User: How does this starting nanobody sit on its target, squamosa promoter-binding protein 15 from Catenulispora?

Target: MSHLTDIMVSVGFPDQPTVEALSRWIDEEAPVRGVGGPVEGRWVGNLAETTGPRTQWGGGKAPGCVVFAGTLNHVDIGGLLAHIASVQWRAPEVLQVFVLDEYDTVFQVWMFQDGRLCPMIGPRAEPPARQA

Starting nanobody: QVQLQESGGGLVQPGGSLRLSCAASGSTGIGIFQGWYRQDPGKGRELVALIYHSGYTKYAGSVKGRFTISRDNAKNTVYLEMSSLKPEDTAVYYCNAAFRDSGGIFYAFWGQGTQVTVSS

Computed backbone of the complex, before any changes:
Amino acid sequence: MSHLTDIMVSVGFPDQPTVEALSRWIDEEAPVRGVGGPVEGRWVGNLAETTGPRTQWGGGKAPGCVVFAGTLNHVDIGGLLAHIASVQWRAPEVLQVFVLDEYDTVFQVWMFQDGRLCPMIGPRAEPPARQA
Amino acid sequence: QVQLQESGGGLVQPGGSLRLSCAASGSTGIGIFQGWYRQDPGKGRELVALIYHSGYTKYAGSVKGRFTISRDNAKNTVYLEMSSLKPEDTAVYYCNAAFRDSGGIFYAFWGQGTQVTVSS
Repeated sequence: MSHLTDIMVSVGFPDQPTVEALSRWIDEEAPVRGVGGPVEGRWVGNLAETTGPRTQWGGGKAPGCVVFAGTLNHVDIGGLLAHIASVQWRAPEVLQVFVLDEYDTVFQVWMFQDGRLCPMIGPRAEPPARQA
Repeated sequence: QVQLQESGGGLVQPGGSLRLSCAASGSTGIGIFQGWYRQDPGKGRELVALIYHSGYTKYAGSVKGRFTISRDNAKNTVYLEMSSLKPEDTAVYYCNAAFRDSGGIFYAFWGQGTQVTVSS
């Protein structure tokens, strides 16, 4: 039985190689839900780059970020996030990890604060009050 | 705050053995994994061995059968028993550990590294 989790990772340009290494780690070593470690023969998936040099902006300027995304099957989300927290990111202050488990309705966003990977409150703020 | 204290590195002849220790101190929360990476000058860090809270262990192919990782829960310490050491095992070895606190925050620590040198 499948159990899908959608993952997006947005990083600054200095971390292009870092997020590529993360995708390789997920492909080869991601921990499996319920097991707490990788399982030989149980592939959870990988992440692919969604932001190419010209996918959204056709001019000579680079995009503001690099985004890798994918849908993982039976990934241990805690193990994945623990690994991301352990990676030596060049610019952790702009890293965002979006996680949507198939039983959830919206992505949970994770960001570094003081060297720790923290869950962020989603955008549920009420609109500003209307003025006359 | 968590601190990792590494010990056990040094100079050894090929075929020799070393035991590395990594003790975690402070408020650790729930451990996710602990283990060892190593780094040659000018290269990125390479996984050597990890032990997950579940007890699952992972080894790099180059050390399988020669290195053994274990955990002493009473001392909150992870050990790497290194045997049949080869010159290519020469590197700085870094302890790495990841935790989750009661608020759901993930954090990880790296030791400062310990030098292992294998030469005749």

Advisor: Every structure and outcome here is computed, and none is measured in an assay. Residues are numbered sequentially along each chain, without an antibody scheme, and belong to the nanobody unless marked as the target's.

Ile32 and Phe33 of CDR1 rest on the target helix around Ala82. CDR2 covers the target's Gly36–Pro38 loop and reaches its Glu29. In CDR3, Phe106 lies between that helix and the target's strands, with Ile105 and Tyr107 against target Arg116. Framework Arg45 hydrogen-bonds to target Gln88.

User: What does G104S+F106L do?

Advisor: Gly104 grazes target Trp110 and Pro119. Phe106 packs against target Gly78, Leu81, Ala82 and Trp110, and pairs backbones with target Leu117. The variant is predicted to destabilize the complex greatly, and no reliable pose emerges. Leucine may underfill the ring's site, or serine may restrict the loop.

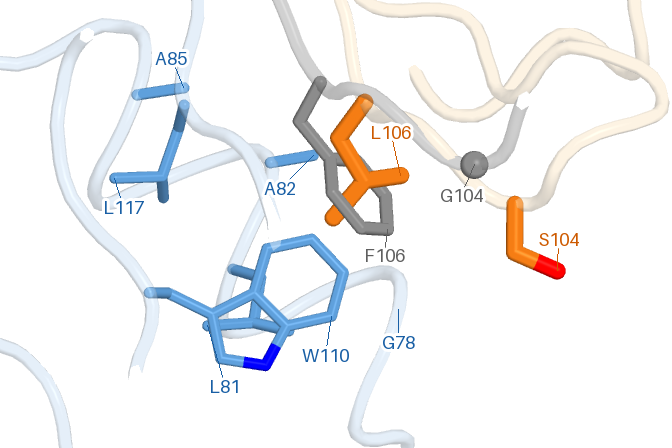
G104S+F106L near target Leu81, Trp110 and Leu117, with old side chains gray, new ones orange and target residues blue. Dashes in these pictures mark polar contacts in a single prediction; the text goes by what most predictions agree on, which may be fewer bonds.

User: And F33N+Y52D?

Advisor: Phe33 touches target Ala82, His83 and Ser86, while Tyr52 covers the target's Gly36–Pro38. Binding is predicted to diminish sharply, with no dependable pose. Small polar groups probably cannot replace the rings' packing, though either substitution could be responsible.

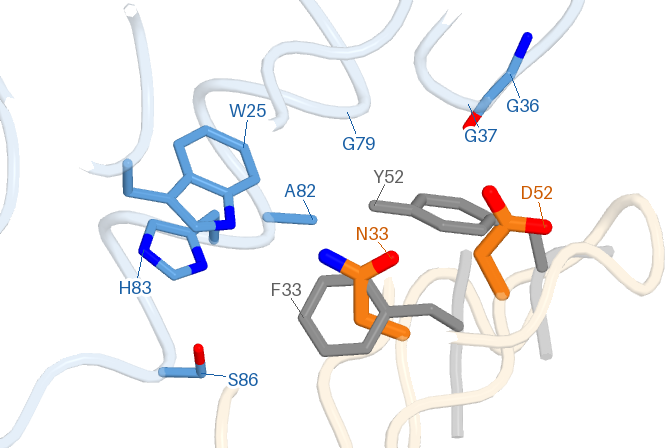
F33N+Y52D with target Gly36, Gly37, Ala82 and His83.

User: What about K58S?

Advisor: Lys58 leans on target Glu29. Serine is predicted to boost binding greatly, and this variant becomes the parent. Ser58 hydrogen-bonds to target Glu29 and touches target Pro38, while framework Lys64 gains a salt bridge to that glutamate. Tyr52 and Tyr56 also reach target Pro31 and Val35, respectively, suggesting that a shorter side chain lets CDR2 settle closer.

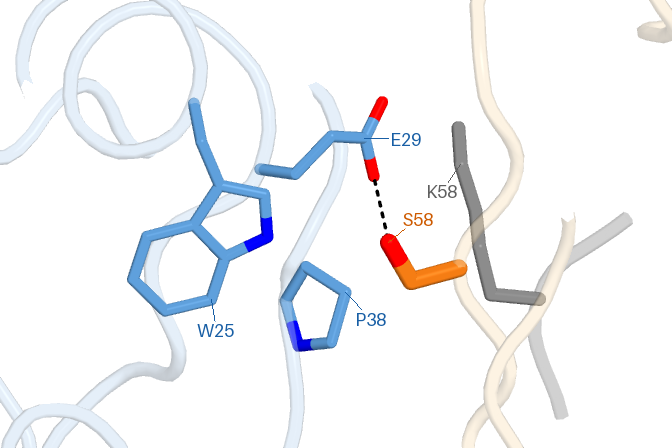
K58S beside target Trp25, Glu29 and Pro38.

User: How does I32V fare?

Advisor: Ile32 rests on target Ala82. Valine is predicted to stabilize the complex and is carried forward. It keeps that contact, and Gly104's backbone gains a hydrogen bond to target Trp110. Trimming a methyl group may ease the fit against the helix.

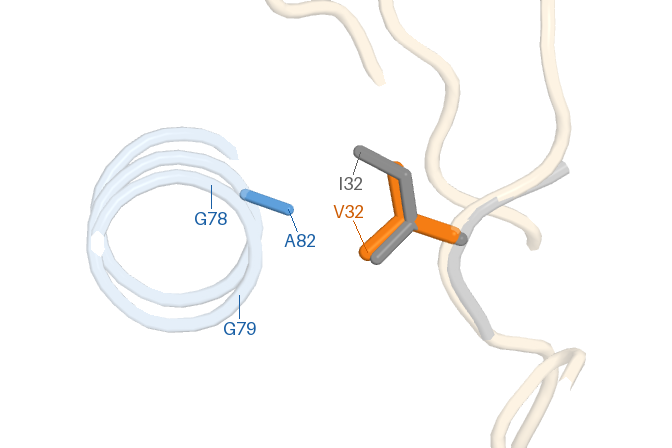
I32V facing target Gly78, Gly79 and Ala82.

User: What happens with F33G+F106Y?

Advisor: Phe33 lies on the target helix, and Phe106 between helix and strands. A large destabilization of the complex is predicted. Tyr106 keeps the phenylalanine's contacts, whereas Gly33 makes no lasting contact, so the missing side chain is the likelier cause.

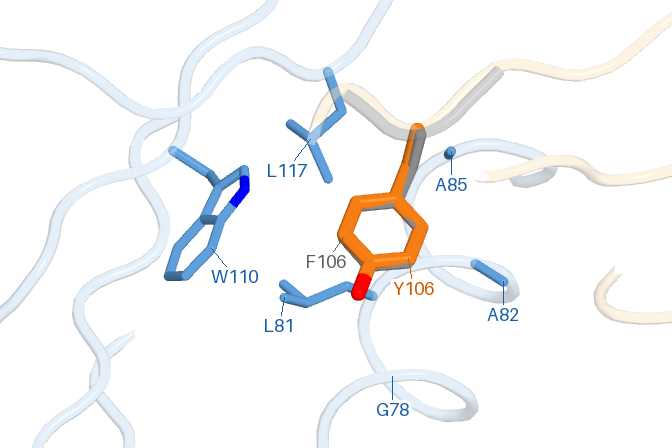
F106Y among target Leu81, Ala82, Trp110 and Leu117.

User: And N96D?

Advisor: Asn96, at the base of CDR3, only brushes target Ser86. Aspartate is predicted to diminish binding severely and gives no trustworthy pose. So faint a contact does not explain this, though partly burying a charge could be costly.

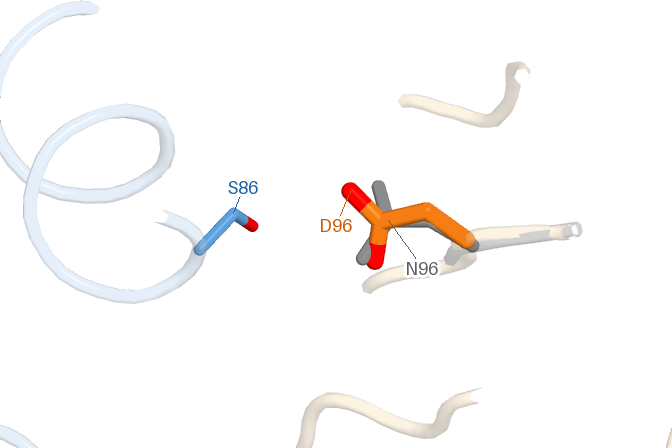
N96D laid onto the parent's pose, near target Ser86.

User: What does F33I+Y56M change?

Advisor: Phe33 meets target Ala82, His83 and Ser86, and Tyr56 meets target Val35, Gly37 and Pro38. Predicted binding is essentially unchanged, so the parent stays. Ile33 loses target Ser86 and Met56 loses target Pro38, but framework Tyr37 and Leu47 gain contacts that may compensate.

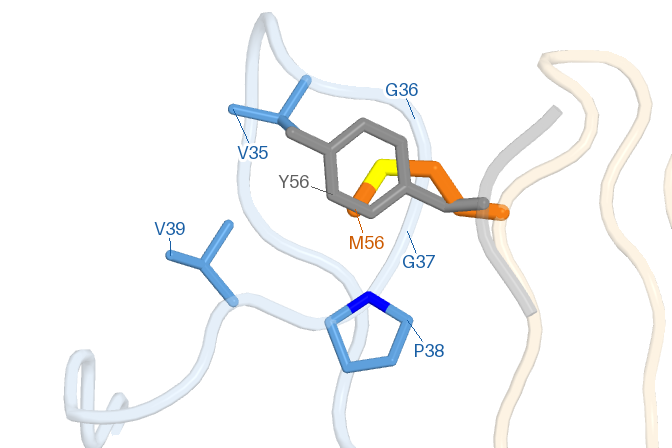
Y56M along the target's Val35–Val39.

User: What about S58Y?

Advisor: Ser58 sits against target Pro38. Tyrosine is predicted to destabilize the complex substantially. It touches that proline and hydrogen-bonds to target Glu29, but Tyr52 loses target Pro31 and Ser54's hydrogen bond shifts along the loop. Its bulk probably displaces CDR2.

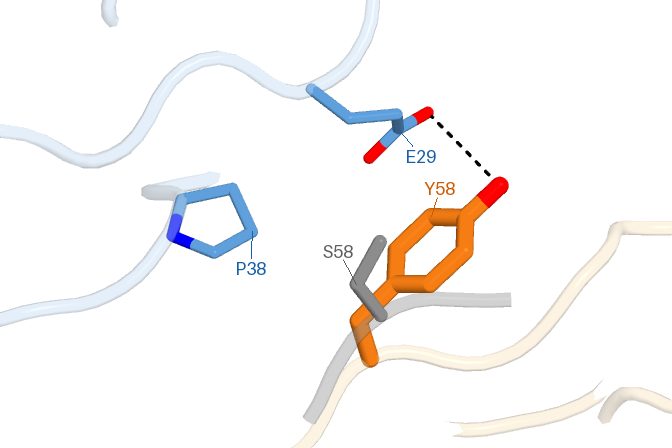
S58Y with target Glu29 and Pro38.

User: And F33H?

Advisor: Phe33 spans target Ala82, His83 and Ser86. With histidine, binding is predicted to diminish. His33 retains only target Ala82, and Gly104's hydrogen bond disappears. This patch seems to prefer a nonpolar side chain to a polar ring.

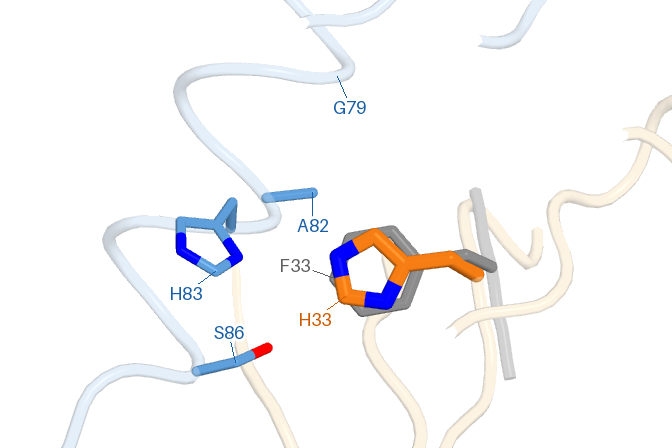
F33H against target Ala82, His83 and Ser86.

User: How does S58W+Y59N turn out?

Advisor: Ser58 contacts target Pro38, while Tyr59 skims target Glu29. The pair is predicted to diminish binding greatly. Trp58 lies on the glutamate, Asn59 has no steady contact, and Lys64's salt bridge breaks. Crowding at 58 is plausible, although Y59N may contribute.

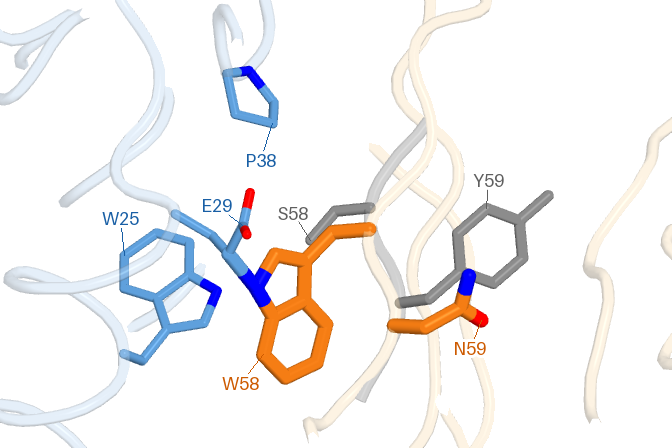
S58W+Y59N near target Trp25, Glu29 and Pro38.

User: What about Y56N+F106Y?

Advisor: Tyr56 covers target Val35, Gly37 and Pro38, and Phe106 sits between the target's helix and strands. This combination is predicted to stabilize the complex and becomes the parent. Asn56 and Ser54 both gain hydrogen bonds to target Val35's backbone, while Tyr106 preserves the ring's contacts. Those bonds may explain the gain, but neither substitution is tested alone.

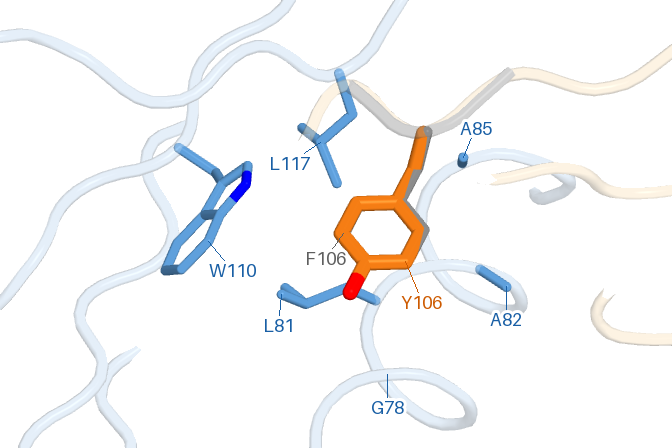
F106Y beside target Gly78, Leu81, Trp110 and Leu117.

User: What does V32F do?

Advisor: Val32 touches target Ala82. The prediction is that phenylalanine strongly destabilizes the complex. It spreads onto target Gly78 and Gly79, yet Asn56's bond to target Val35 and Gly104's to target Trp110 are lost. The ring may wedge the nanobody out of position.

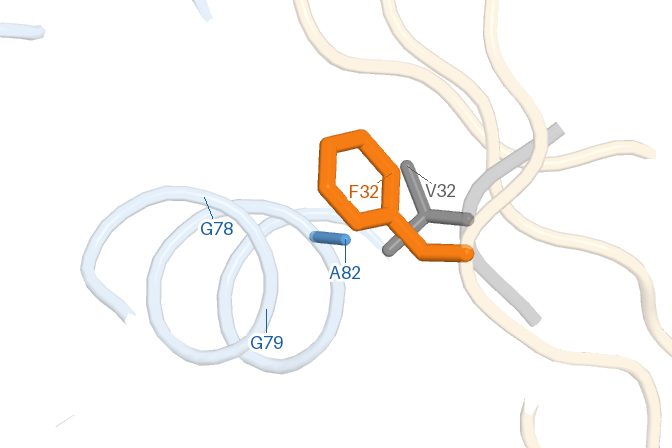
V32F over target Gly78, Gly79 and Ala82.

User: And A98V?

Advisor: Ala98 is barely within reach of target Ala82 and Ser86. Valine is predicted to leave stability about the same and is not kept. It packs on target Ala82, while Tyr37 replaces Asn96 as target Ser86's hydrogen-bond partner, apparently an even trade.

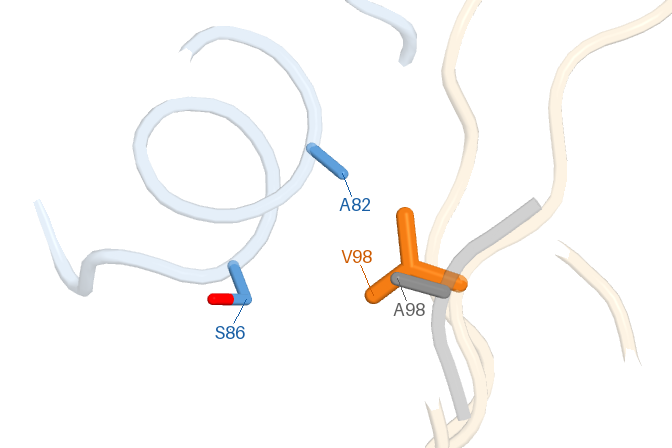
A98V next to target Ala82 and Ser86.

User: What comes of Y52S?

Advisor: Tyr52 lies across target Pro31 and Gly36–Pro38. Serine is predicted to diminish binding greatly. It only grazes the loop, and the hydrogen bonds from Ser54 to target Gly36 and Ser58 to target Glu29 vanish. Glycines expose flat backbone that suits a ring, which probably steadies the rest of CDR2.

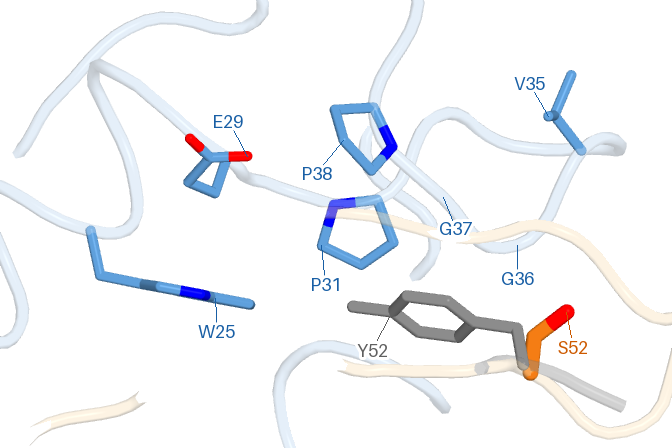
Y52S with target Glu29, Pro31 and Val35–Pro38.

User: And Y52W+Y59A?

Advisor: Tyr52 covers that same patch, and Tyr59 lightly touches target Glu29. The complex is predicted to be heavily destabilized. Trp52 additionally reaches target Trp25 and Gly79, and Ala59 still skims the glutamate, but Asn56, Ser58 and Lys64 lose their polar bonds. Tryptophan may be too large, or Tyr59 may support CDR2.

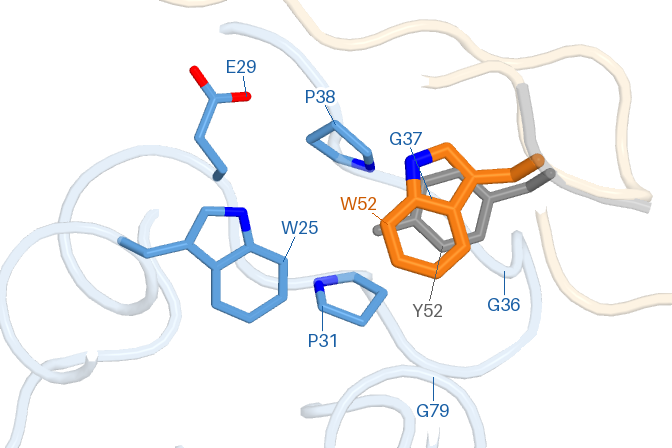
Y52W amid target Trp25, Pro31, Gly36–Pro38 and Gly79.

User: What about S54A+N56R?

Advisor: Ser54 hydrogen-bonds to the backbone of target Val35 and Gly36, and Asn56 to that of target Val35. Little change in binding is predicted, and the parent stays. Ala54 hardly touches the loop, but Arg56 lies along it and bonds to target Pro38's backbone, perhaps offsetting the loss.

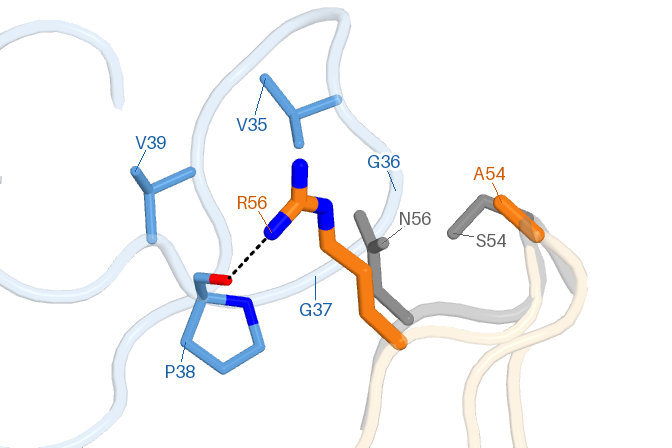
S54A+N56R beside the target's Val35–Val39.

User: How does Y106K fare?

Advisor: Tyr106 packs against target Gly78, Leu81, Ala82 and Trp110. Lysine is predicted to destabilize the complex severely, leaving no credible pose. A flexible, charged chain likely suits this nonpolar site poorly.

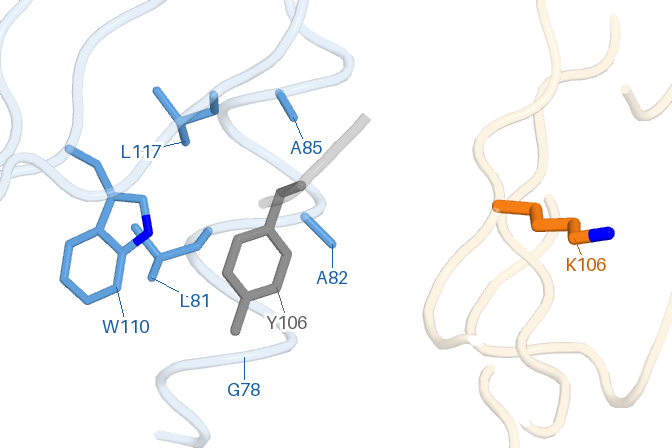
Y106K laid onto the parent's pose, near target Leu81, Trp110 and Leu117.

User: And Y106V?

Advisor: Besides that packing, Tyr106 pairs backbones with target Leu117. Valine is predicted to diminish binding drastically, again without a reliable pose. Being nonpolar is apparently not enough, and the site seems to need a ring's reach and breadth.

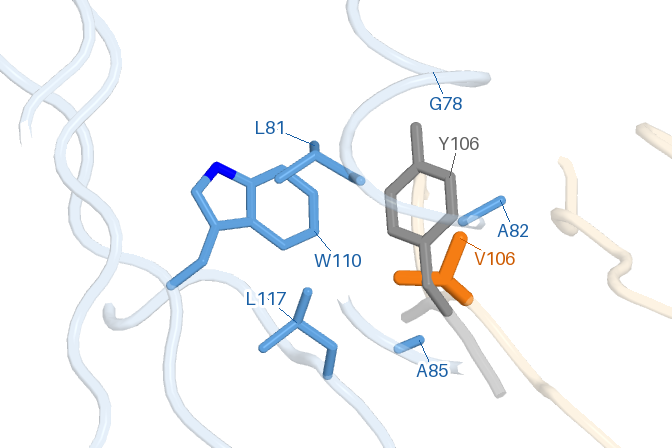
Y106V among target Leu81, Ala82, Trp110 and Leu117.

User: Which design comes out best?

Advisor: The one carrying I32V+Y56N+K58S+F106Y. Its interface is modelled with confidence, and it is predicted to bind far better than the start.

Final nanobody: QVQLQESGGGLVQPGGSLRLSCAASGSTGIGVFQGWYRQDPGKGRELVALIYHSGNTSYAGSVKGRFTISRDNAKNTVYLEMSSLKPEDTAVYYCNAAFRDSGGIYYAFWGQGTQVTVSS

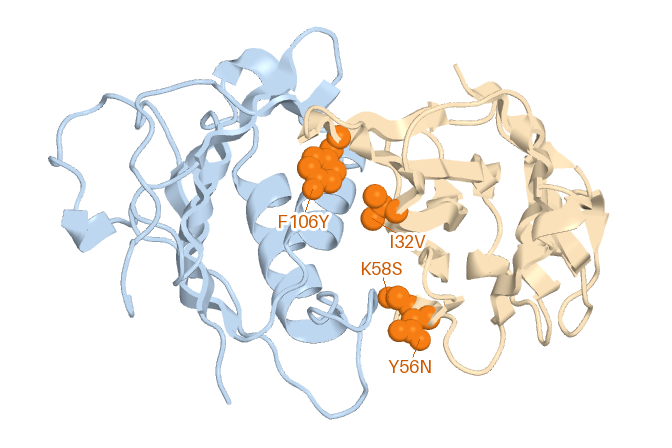
The final complex, with the target pale blue, the nanobody pale orange and side chains that differ from the start as orange spheres.

User: What does this target want from a binder?

Advisor: The predictions favor phenylalanine or tyrosine at 106, between the target's helix and strands, and tyrosine at 52 over its glycine-rich loop. Along the helix they favor compact valine at 32 and a sizeable nonpolar residue at 33. Small serine at 58 appears to let both it and Lys64 engage target Glu29. Positions 54 and 56 are more permissive, with hydrogen bonds to the loop's backbone in the best design.

They disfavor bulk at 32 or 58, glycine or polar residues at 33, aspartate at 96, and losing the ring at 52 or 106. Extra contacts from a larger side chain seem of little use when they cost the neighboring hydrogen bonds.